Designing a nanobody against archaeal ribosomal protein uL5

The target is the archaeal large ribosomal subunit protein uL5: MYIDEDEKEQVFFTEEQKEEVFKKWNSNPMLKPKISKVTVNMAVGASGERLSNAMAILESITGQLPVQCNAKKTIREFGIRKNEPIAAKVTLRGEKASKFLQKAFDVMDHKLKYSSFDKLGNVSFGIKEHIELPETEYDPNLGIFGMDISITVERPGARIKRRHIYQSKIHKNHALDRLESIIYFNTKYNIKIVEKYVVQYY

The starting nanobody, numbered sequentially along its chain: QVQLQESGGGLVEAGGSLRLSCLGSGLPGRLIAMGWFRQAPGKEREFVASINLSGSRINYADSVKGRFTISRDNAKNTVYLQMSSLKPEDTAVYYCAGLDIDDNRVWGQGTQVTVSS

Computed backbone of the complex, before any changes:
């Protein structure tokens, strides 16, 4: 299997599909997707100074105080103790989420893999080094951290339609899916889908 | 989604050395630790070595202590297993494993190591 480091843009929807989605959104605003939250994780794997530095960096790049994530159980093979703080996490909403996403998409050159979109339309991707973000300076006292960015996408009416009698009859048309999410990010954030070819050297 | 890809397996004579590599891709910011497990024919998968993301915590199975060394290159998002003084009992499929922040395990496809006597 060959893996090429060059990335090629792929088209995952036709103009007709895009037009159908826009007609759907224009006719019923409750069907237009929105970003519910953006979650940014910096996994560290241990408590201590490195986790404190990750907390400081995450607050600096997002403008919001993060929380520590604790291990849920002891996993002796990996040296993880229950309740040990092992990661820093922040959940962004509203304008803070939008501002952070603009920076993060700039790092990705507005390119995401198809696999970054799950079947429910949520989006996840990683940034290898936090200093790739615009307006971010390297601080040798804090170091460099990678991060995982998760975007939760939903329709505005998701909670209203949990009353399952009527909802089950229309769910496949109402449910947000990968294609609609791709179109949403393509049109609102100029995101293009790419598949990476990487040459493996063995 | 996190993907793990092993390399470096092969055939080696007893007393020899091999270096296994595991490249992580996808969402590397979700992993808190990585490690190696192995499975010999007819046996259950067993722990070999692990390292947390910062490199501050390293664990080895008793059967490999002093012979195997796990290390991590954060710039390449790669974990290595340097195997020395190999024995026929080390013959197995070696799997890279990752542990994410939600306690889920991620597995590679495995690489065969065969130690001839």

All structures and binding outcomes here are computed predictions, not measurements.

1. Consider changing the binder's R to H at position 57, D to Y at 102 and D to W at 103. R57 and D102 form salt bridges with target E84 and K72 respectively, while D103 touches target K73 and I75. Does predicted binding rise, fall or hold? Result: It falls sharply. The model cannot place this mutant reliably, so lost salt bridges are only a possible cause.

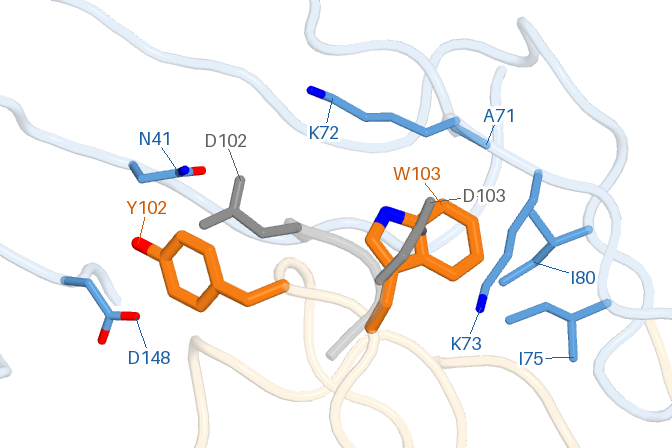
D to Y at 102 and D to W at 103 near target K72, K73 and I75, with old side chains gray, new ones orange and target residues blue. The close-ups each come from a single predicted structure, whose polar contacts are dashed; the text follows the consensus of the predictions, so the two can differ.

2. Binder A33 and S50 touch target F78, S50 hydrogen-bonds to target E77's backbone, and N59 grazes that patch. With A to L at position 33, S to Y at 50 and N to L at 59, is binding predicted to be tighter? Result: No, far weaker. No reliable arrangement emerges; larger side chains may crowd F78.

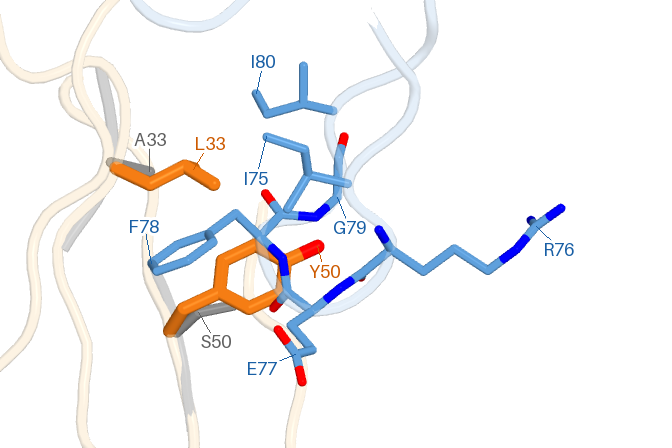
A to L at 33 and S to Y at 50, overlaid on the earlier pose near target E77 and F78.

3. Binder P28 makes no lasting target contact. Does P to Y at position 28 improve predicted affinity? Result: Yes, and this mutant becomes the incumbent. Y28 lies against target G126, I127, K128 and G146 and forms a backbone hydrogen bond with D148, although binder L27 loses its contacts. Tyrosine probably helps by supplying both a broad ring and the backbone NH that proline lacks.

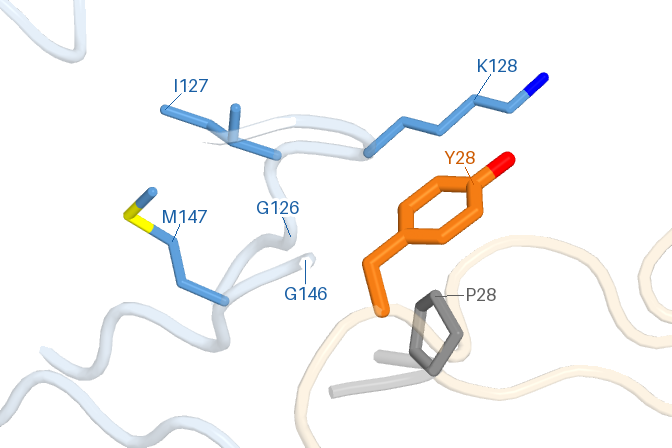
P to Y at 28 beside target G126, I127 and K128.

4. Binder G29 bonds to target A43's backbone, I32 touches target I80 and I86, and I101 touches target N41 and A43. Is combining G to L at position 29, I to V at 32 and I to T at 101 favourable? Result: It is predicted to be neutral, so the incumbent stays. L29 reaches target G126 and M147 while binder Y28 loses packing, suggesting a trade of contacts.

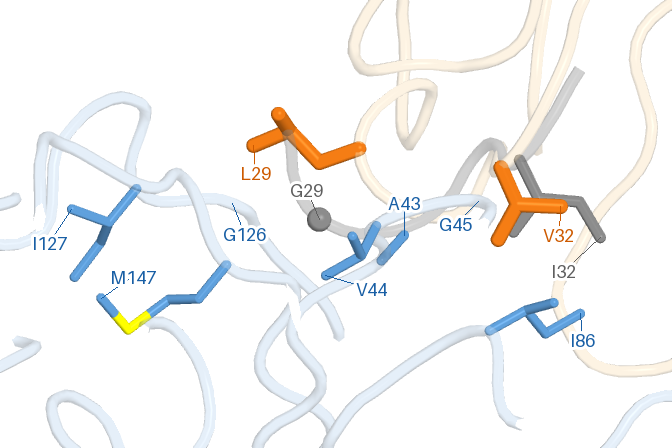
G to L at 29 and I to V at 32 near target I86, G126 and M147.

5. Consider I to P at position 32, R to P at 57 and D to N at 103. The originals contact target I80 and I86, G79 and E84, and K73 and I75, respectively. What happens to predicted binding? Result: It drops steeply. N103 gains hydrogen bonds, but P57 disengages and binder Y28 loses its backbone bond. The prolines may distort their loops.

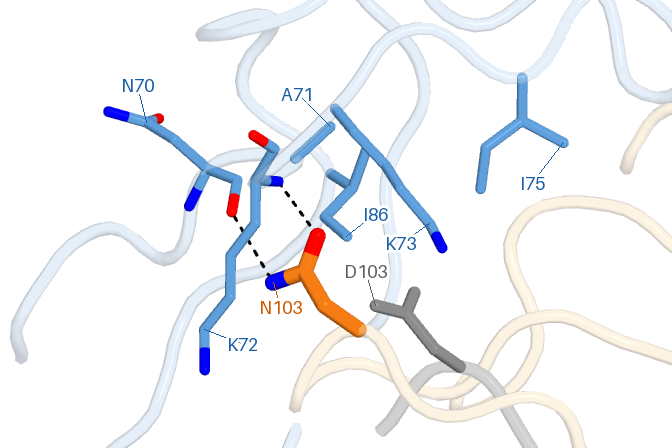
D to N at 103 near target N70, A71 and K72.

6. Binder I32 rests on target I80 and I86, while A97 and G98 only skim target F78. Do I to H at position 32, A to K at 97 and G to R at 98 tighten modelled binding? Result: No, they weaken it greatly. There is no dependable pose to interpret, though two long, charged side chains may fit poorly here.

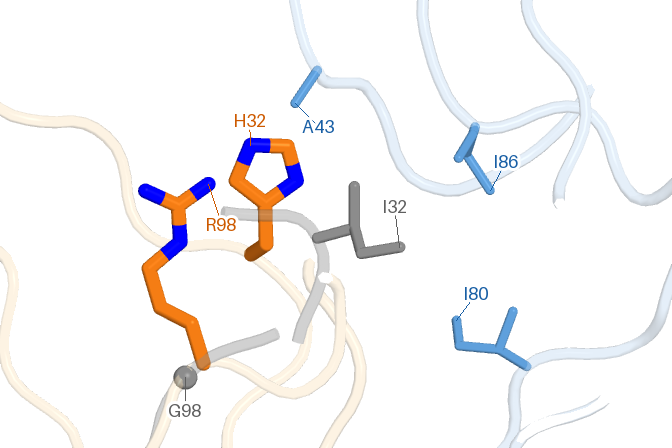
I to H at 32 and G to R at 98, overlaid on the earlier pose near target A43, I80 and I86.

7. Binder I32 touches target I80 and I86, N52 grazes target G45 and F78, and D103 meets target K73 and I75. Do I to V at position 32, N to S at 52 and D to L at 103 improve predicted affinity? Result: Yes, and all three carry forward. V32 and S52 settle against target G45, and binder L53 and S54 gain backbone bonds to target V44. Smaller residues may allow a closer approach, and leucine may suit nonpolar I75, but their contributions cannot be separated.

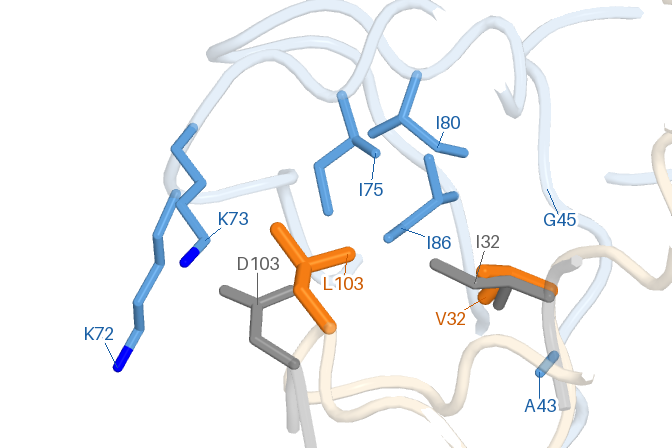
I to V at 32 and D to L at 103 near target G45, K73, I75 and I86.

8. Binder G29 pairs with target A43 through the backbone. Is G to S at position 29 favourable or unfavourable? Result: Strongly unfavourable in the prediction. Serine hydrogen-bonds to target D148, but binder Y28 and L53 lose their backbone bonds. Glycine may permit a loop shape that serine disturbs.

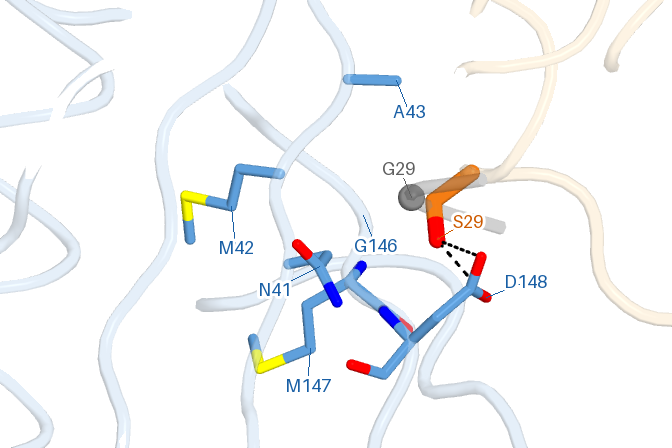
G to S at 29 near target A43, M147 and D148.

9. Consider L to K at position 53, where leucine touches target V44 and bonds to its backbone. Does this raise, lower or preserve predicted binding? Result: It lowers it. K53 keeps both contacts, but binder Y28's backbone bond and R30's salt bridge to target D148 disappear, suggesting an indirect cost.

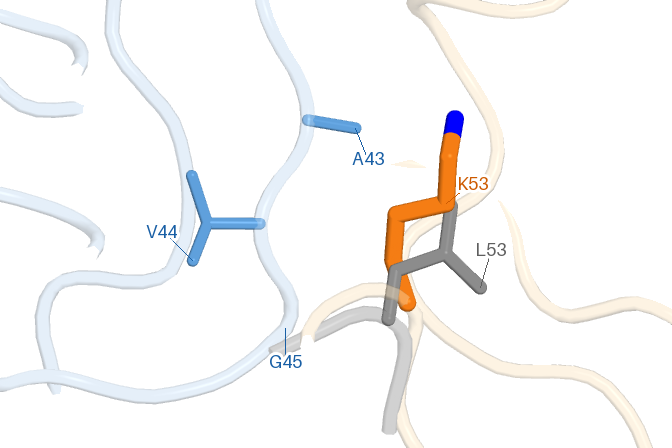
L to K at 53 beside target A43, V44 and G45.

10. Binder L99 nestles against target I75, F78 and I80. Is the mutant with L to T at position 99 expected to bind more tightly than the incumbent? Result: No, far less tightly. Of those contacts, T99 keeps only F78. It is probably too short and polar for this hydrophobic patch.

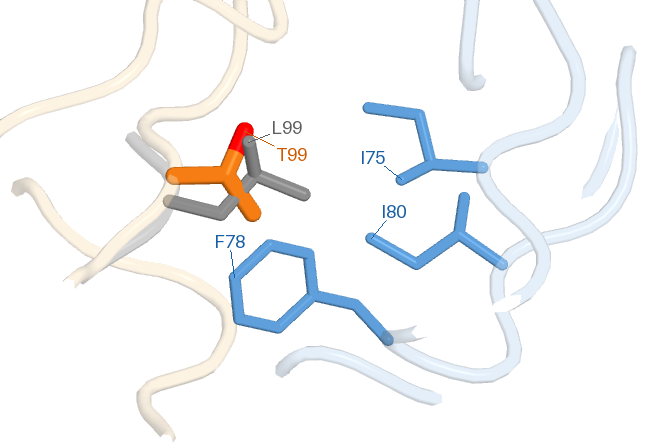
L to T at 99 beside target I75, F78 and I80.

11. Binder R30 forms a salt bridge with target D148, S50 contacts target E77 and F78, and L99 covers the hydrophobic patch. Do R to H at position 30, S to T at 50 and L to F at 99 improve predicted affinity? Result: No, it drops sharply. T50 retains serine's contacts, but the salt bridge is gone and F99 misses target I80. Either loss could contribute.

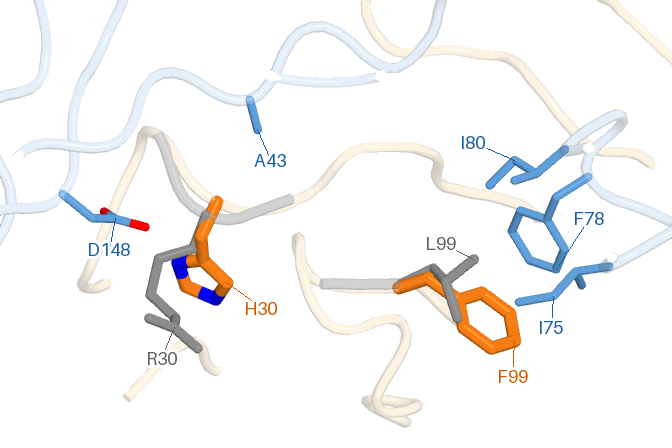
R to H at 30 and L to F at 99 near target I75, F78 and D148.

12. Binder Y28 and G29 bond to the backbones of target D148 and A43, and S52 touches target G45. Is combining Y to P at position 28, G to S at 29 and S to N at 52 favourable? Result: It is predicted to be very unfavourable. The binder shifts, and although S29 bonds to D148, P28 and N52 scarcely reach the target. Both loops appear less well seated.

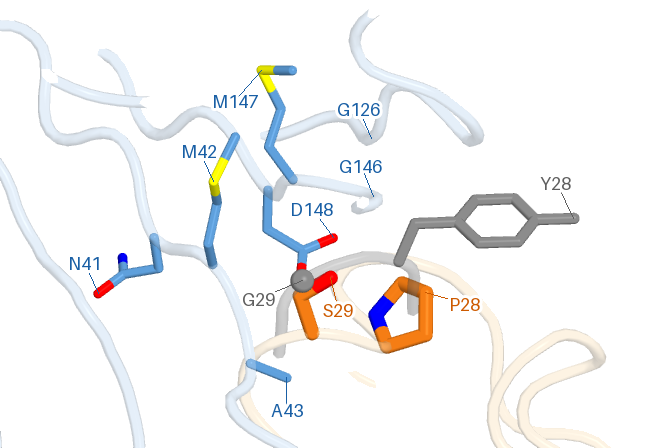
Y to P at 28 and G to S at 29 near target A43, G126 and D148.

13. Consider G to L at position 29 alone, replacing the glycine bonded to target A43. Does modelled binding rise, fall or hold? Result: It falls. L29 takes over target G126 and I127 from binder Y28, and both positions lose their backbone bonds. The neighbours seem to compete for one surface.

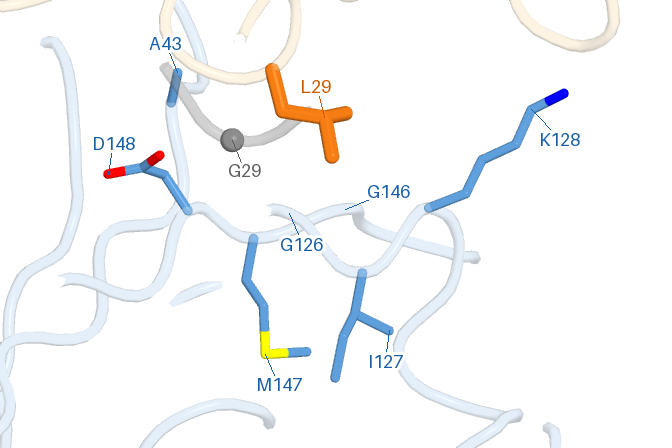
G to L at 29 near target G126, I127 and M147.

14. Binder G35 skims target F78, L53 holds target V44, and L103 touches target K73 and I75. Do G to A at position 35, L to Y at 53 and L to I at 103 tighten predicted binding? Result: No, they weaken it. Each adds contacts, but binder F37 loses target F78 and binder L99 loses target I80, which may outweigh the gains.

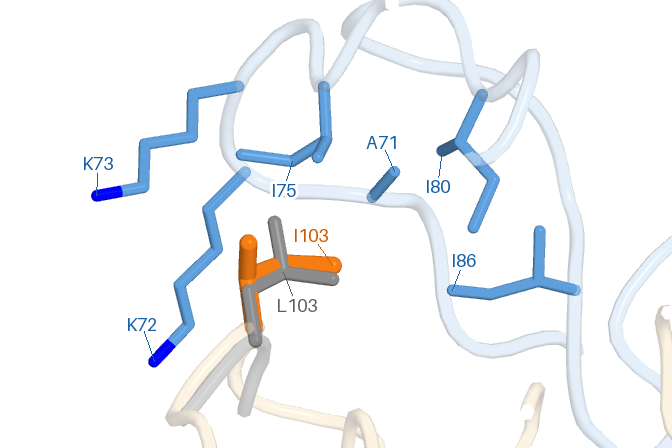
L to I at 103 near target A71, K73 and I75.

15. Binder Y28 covers target G126, I127 and K128 and bonds to D148's backbone. Does Y to Q at position 28 improve predicted affinity? Result: No, it drops. Q28 keeps those contacts, so they alone do not explain this. A flexible amide may pack less well than a ring, and binder L53 and L99 each lose a contact.

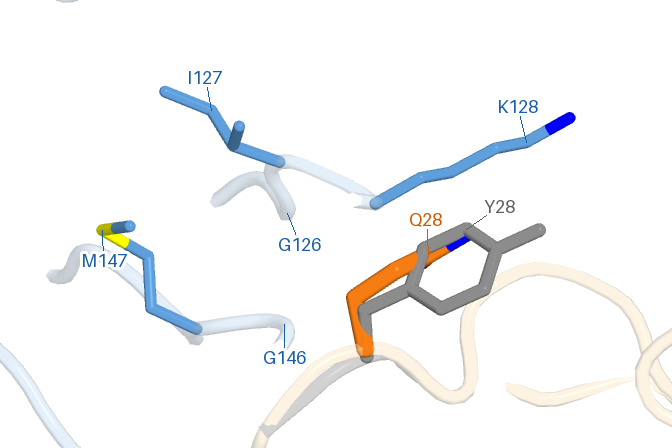
Y to Q at 28 beside target G126, I127 and K128.

16. Binder R57 bonds to target G79 and pairs with E84, but sits near the target's positively charged R81. Is R to T at position 57 favourable or unfavourable? Result: Unfavourable, as modelled. T57 merely brushes G79. Arginine's hydrogen bond and salt bridge apparently outweigh any repulsion.

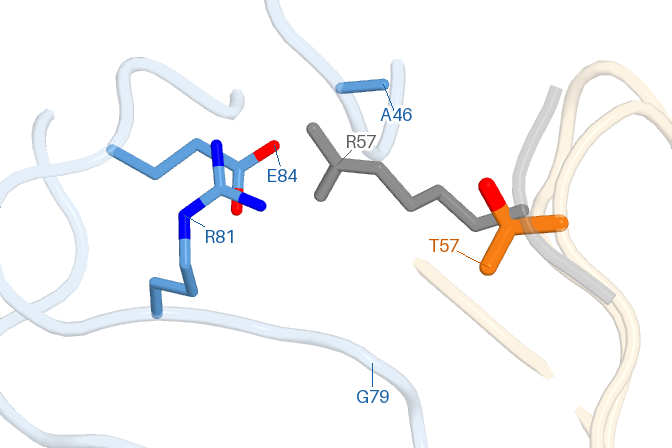
R to T at 57 near target G79, R81 and E84.

17. Consider N to D at position 59, L to V at 99 and I to Q at 101. N59 grazes target R76 through G79, L99 covers the hydrophobic patch, and I101 touches target N41 and A87. How does predicted binding respond? Result: It falls steeply. Q101 hydrogen-bonds to N41, but V99 misses target I75 and binder R30 loses its salt bridge. Those losses may contribute, as may placing an acid near target E77.

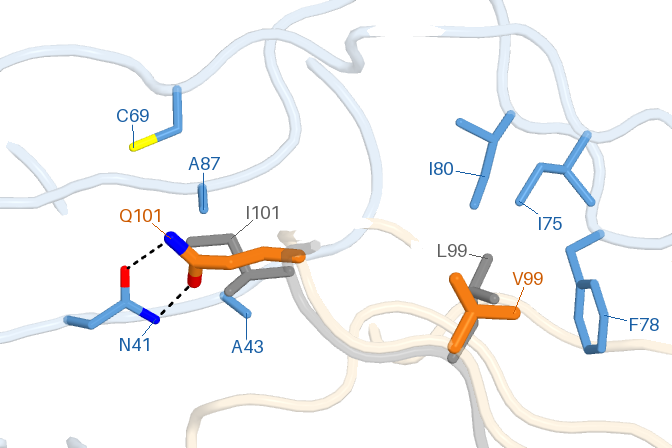
L to V at 99 and I to Q at 101 near target N41, I75, F78 and A87.

18. Binder Y28 spans target G126 through K128 and bonds to D148. Does Y to V at position 28 give tighter predicted binding? Result: No, much weaker. V28 makes no lasting contact despite having a backbone NH, suggesting that side-chain reach matters too.

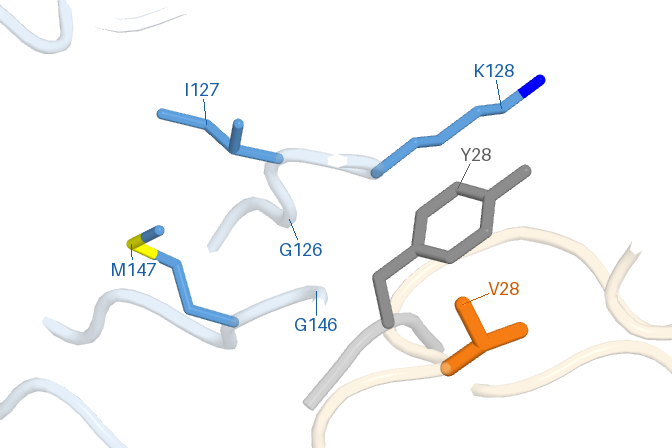
Y to V at 28 near target G126, I127 and K128.

The best design is mutant 7, predicted to bind far better than the start, with a confidently modelled interface. It carries P to Y at position 28, I to V at 32, N to S at 52 and D to L at 103.

Its sequence: QVQLQESGGGLVEAGGSLRLSCLGSGLYGRLVAMGWFRQAPGKEREFVASISLSGSRINYADSVKGRFTISRDNAKNTVYLQMSSLKPEDTAVYYCAGLDIDLNRVWGQGTQVTVSS

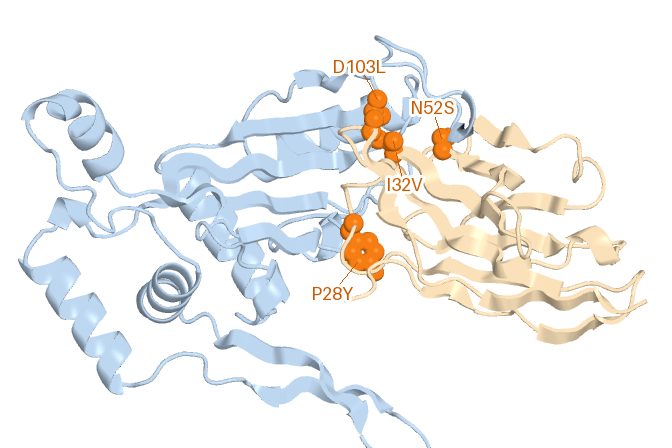
The final complex, with the target pale blue, the binder pale orange and side chains that differ from the start as orange spheres.

What does this target want? The predictions favour tyrosine at binder position 28 and glycine at 29, which together cover target G126 through K128 and bond to the backbones of D148 and A43. They favour leucine at 99 against target I75, F78 and I80, and arginine at 57 facing target E84. Binder R30 and R105 add salt bridges to target D148 and E77. Valine at 32, serine at 52 and leucine at 103 are favoured as a set, with binder L53 and S54 bonding to target V44's backbone.

The predictions argue against shortening 28, 57 or 99, adding a side chain at 29, or putting lysine at 53. New contacts seldom compensate when existing backbone bonds or hydrophobic packing are lost.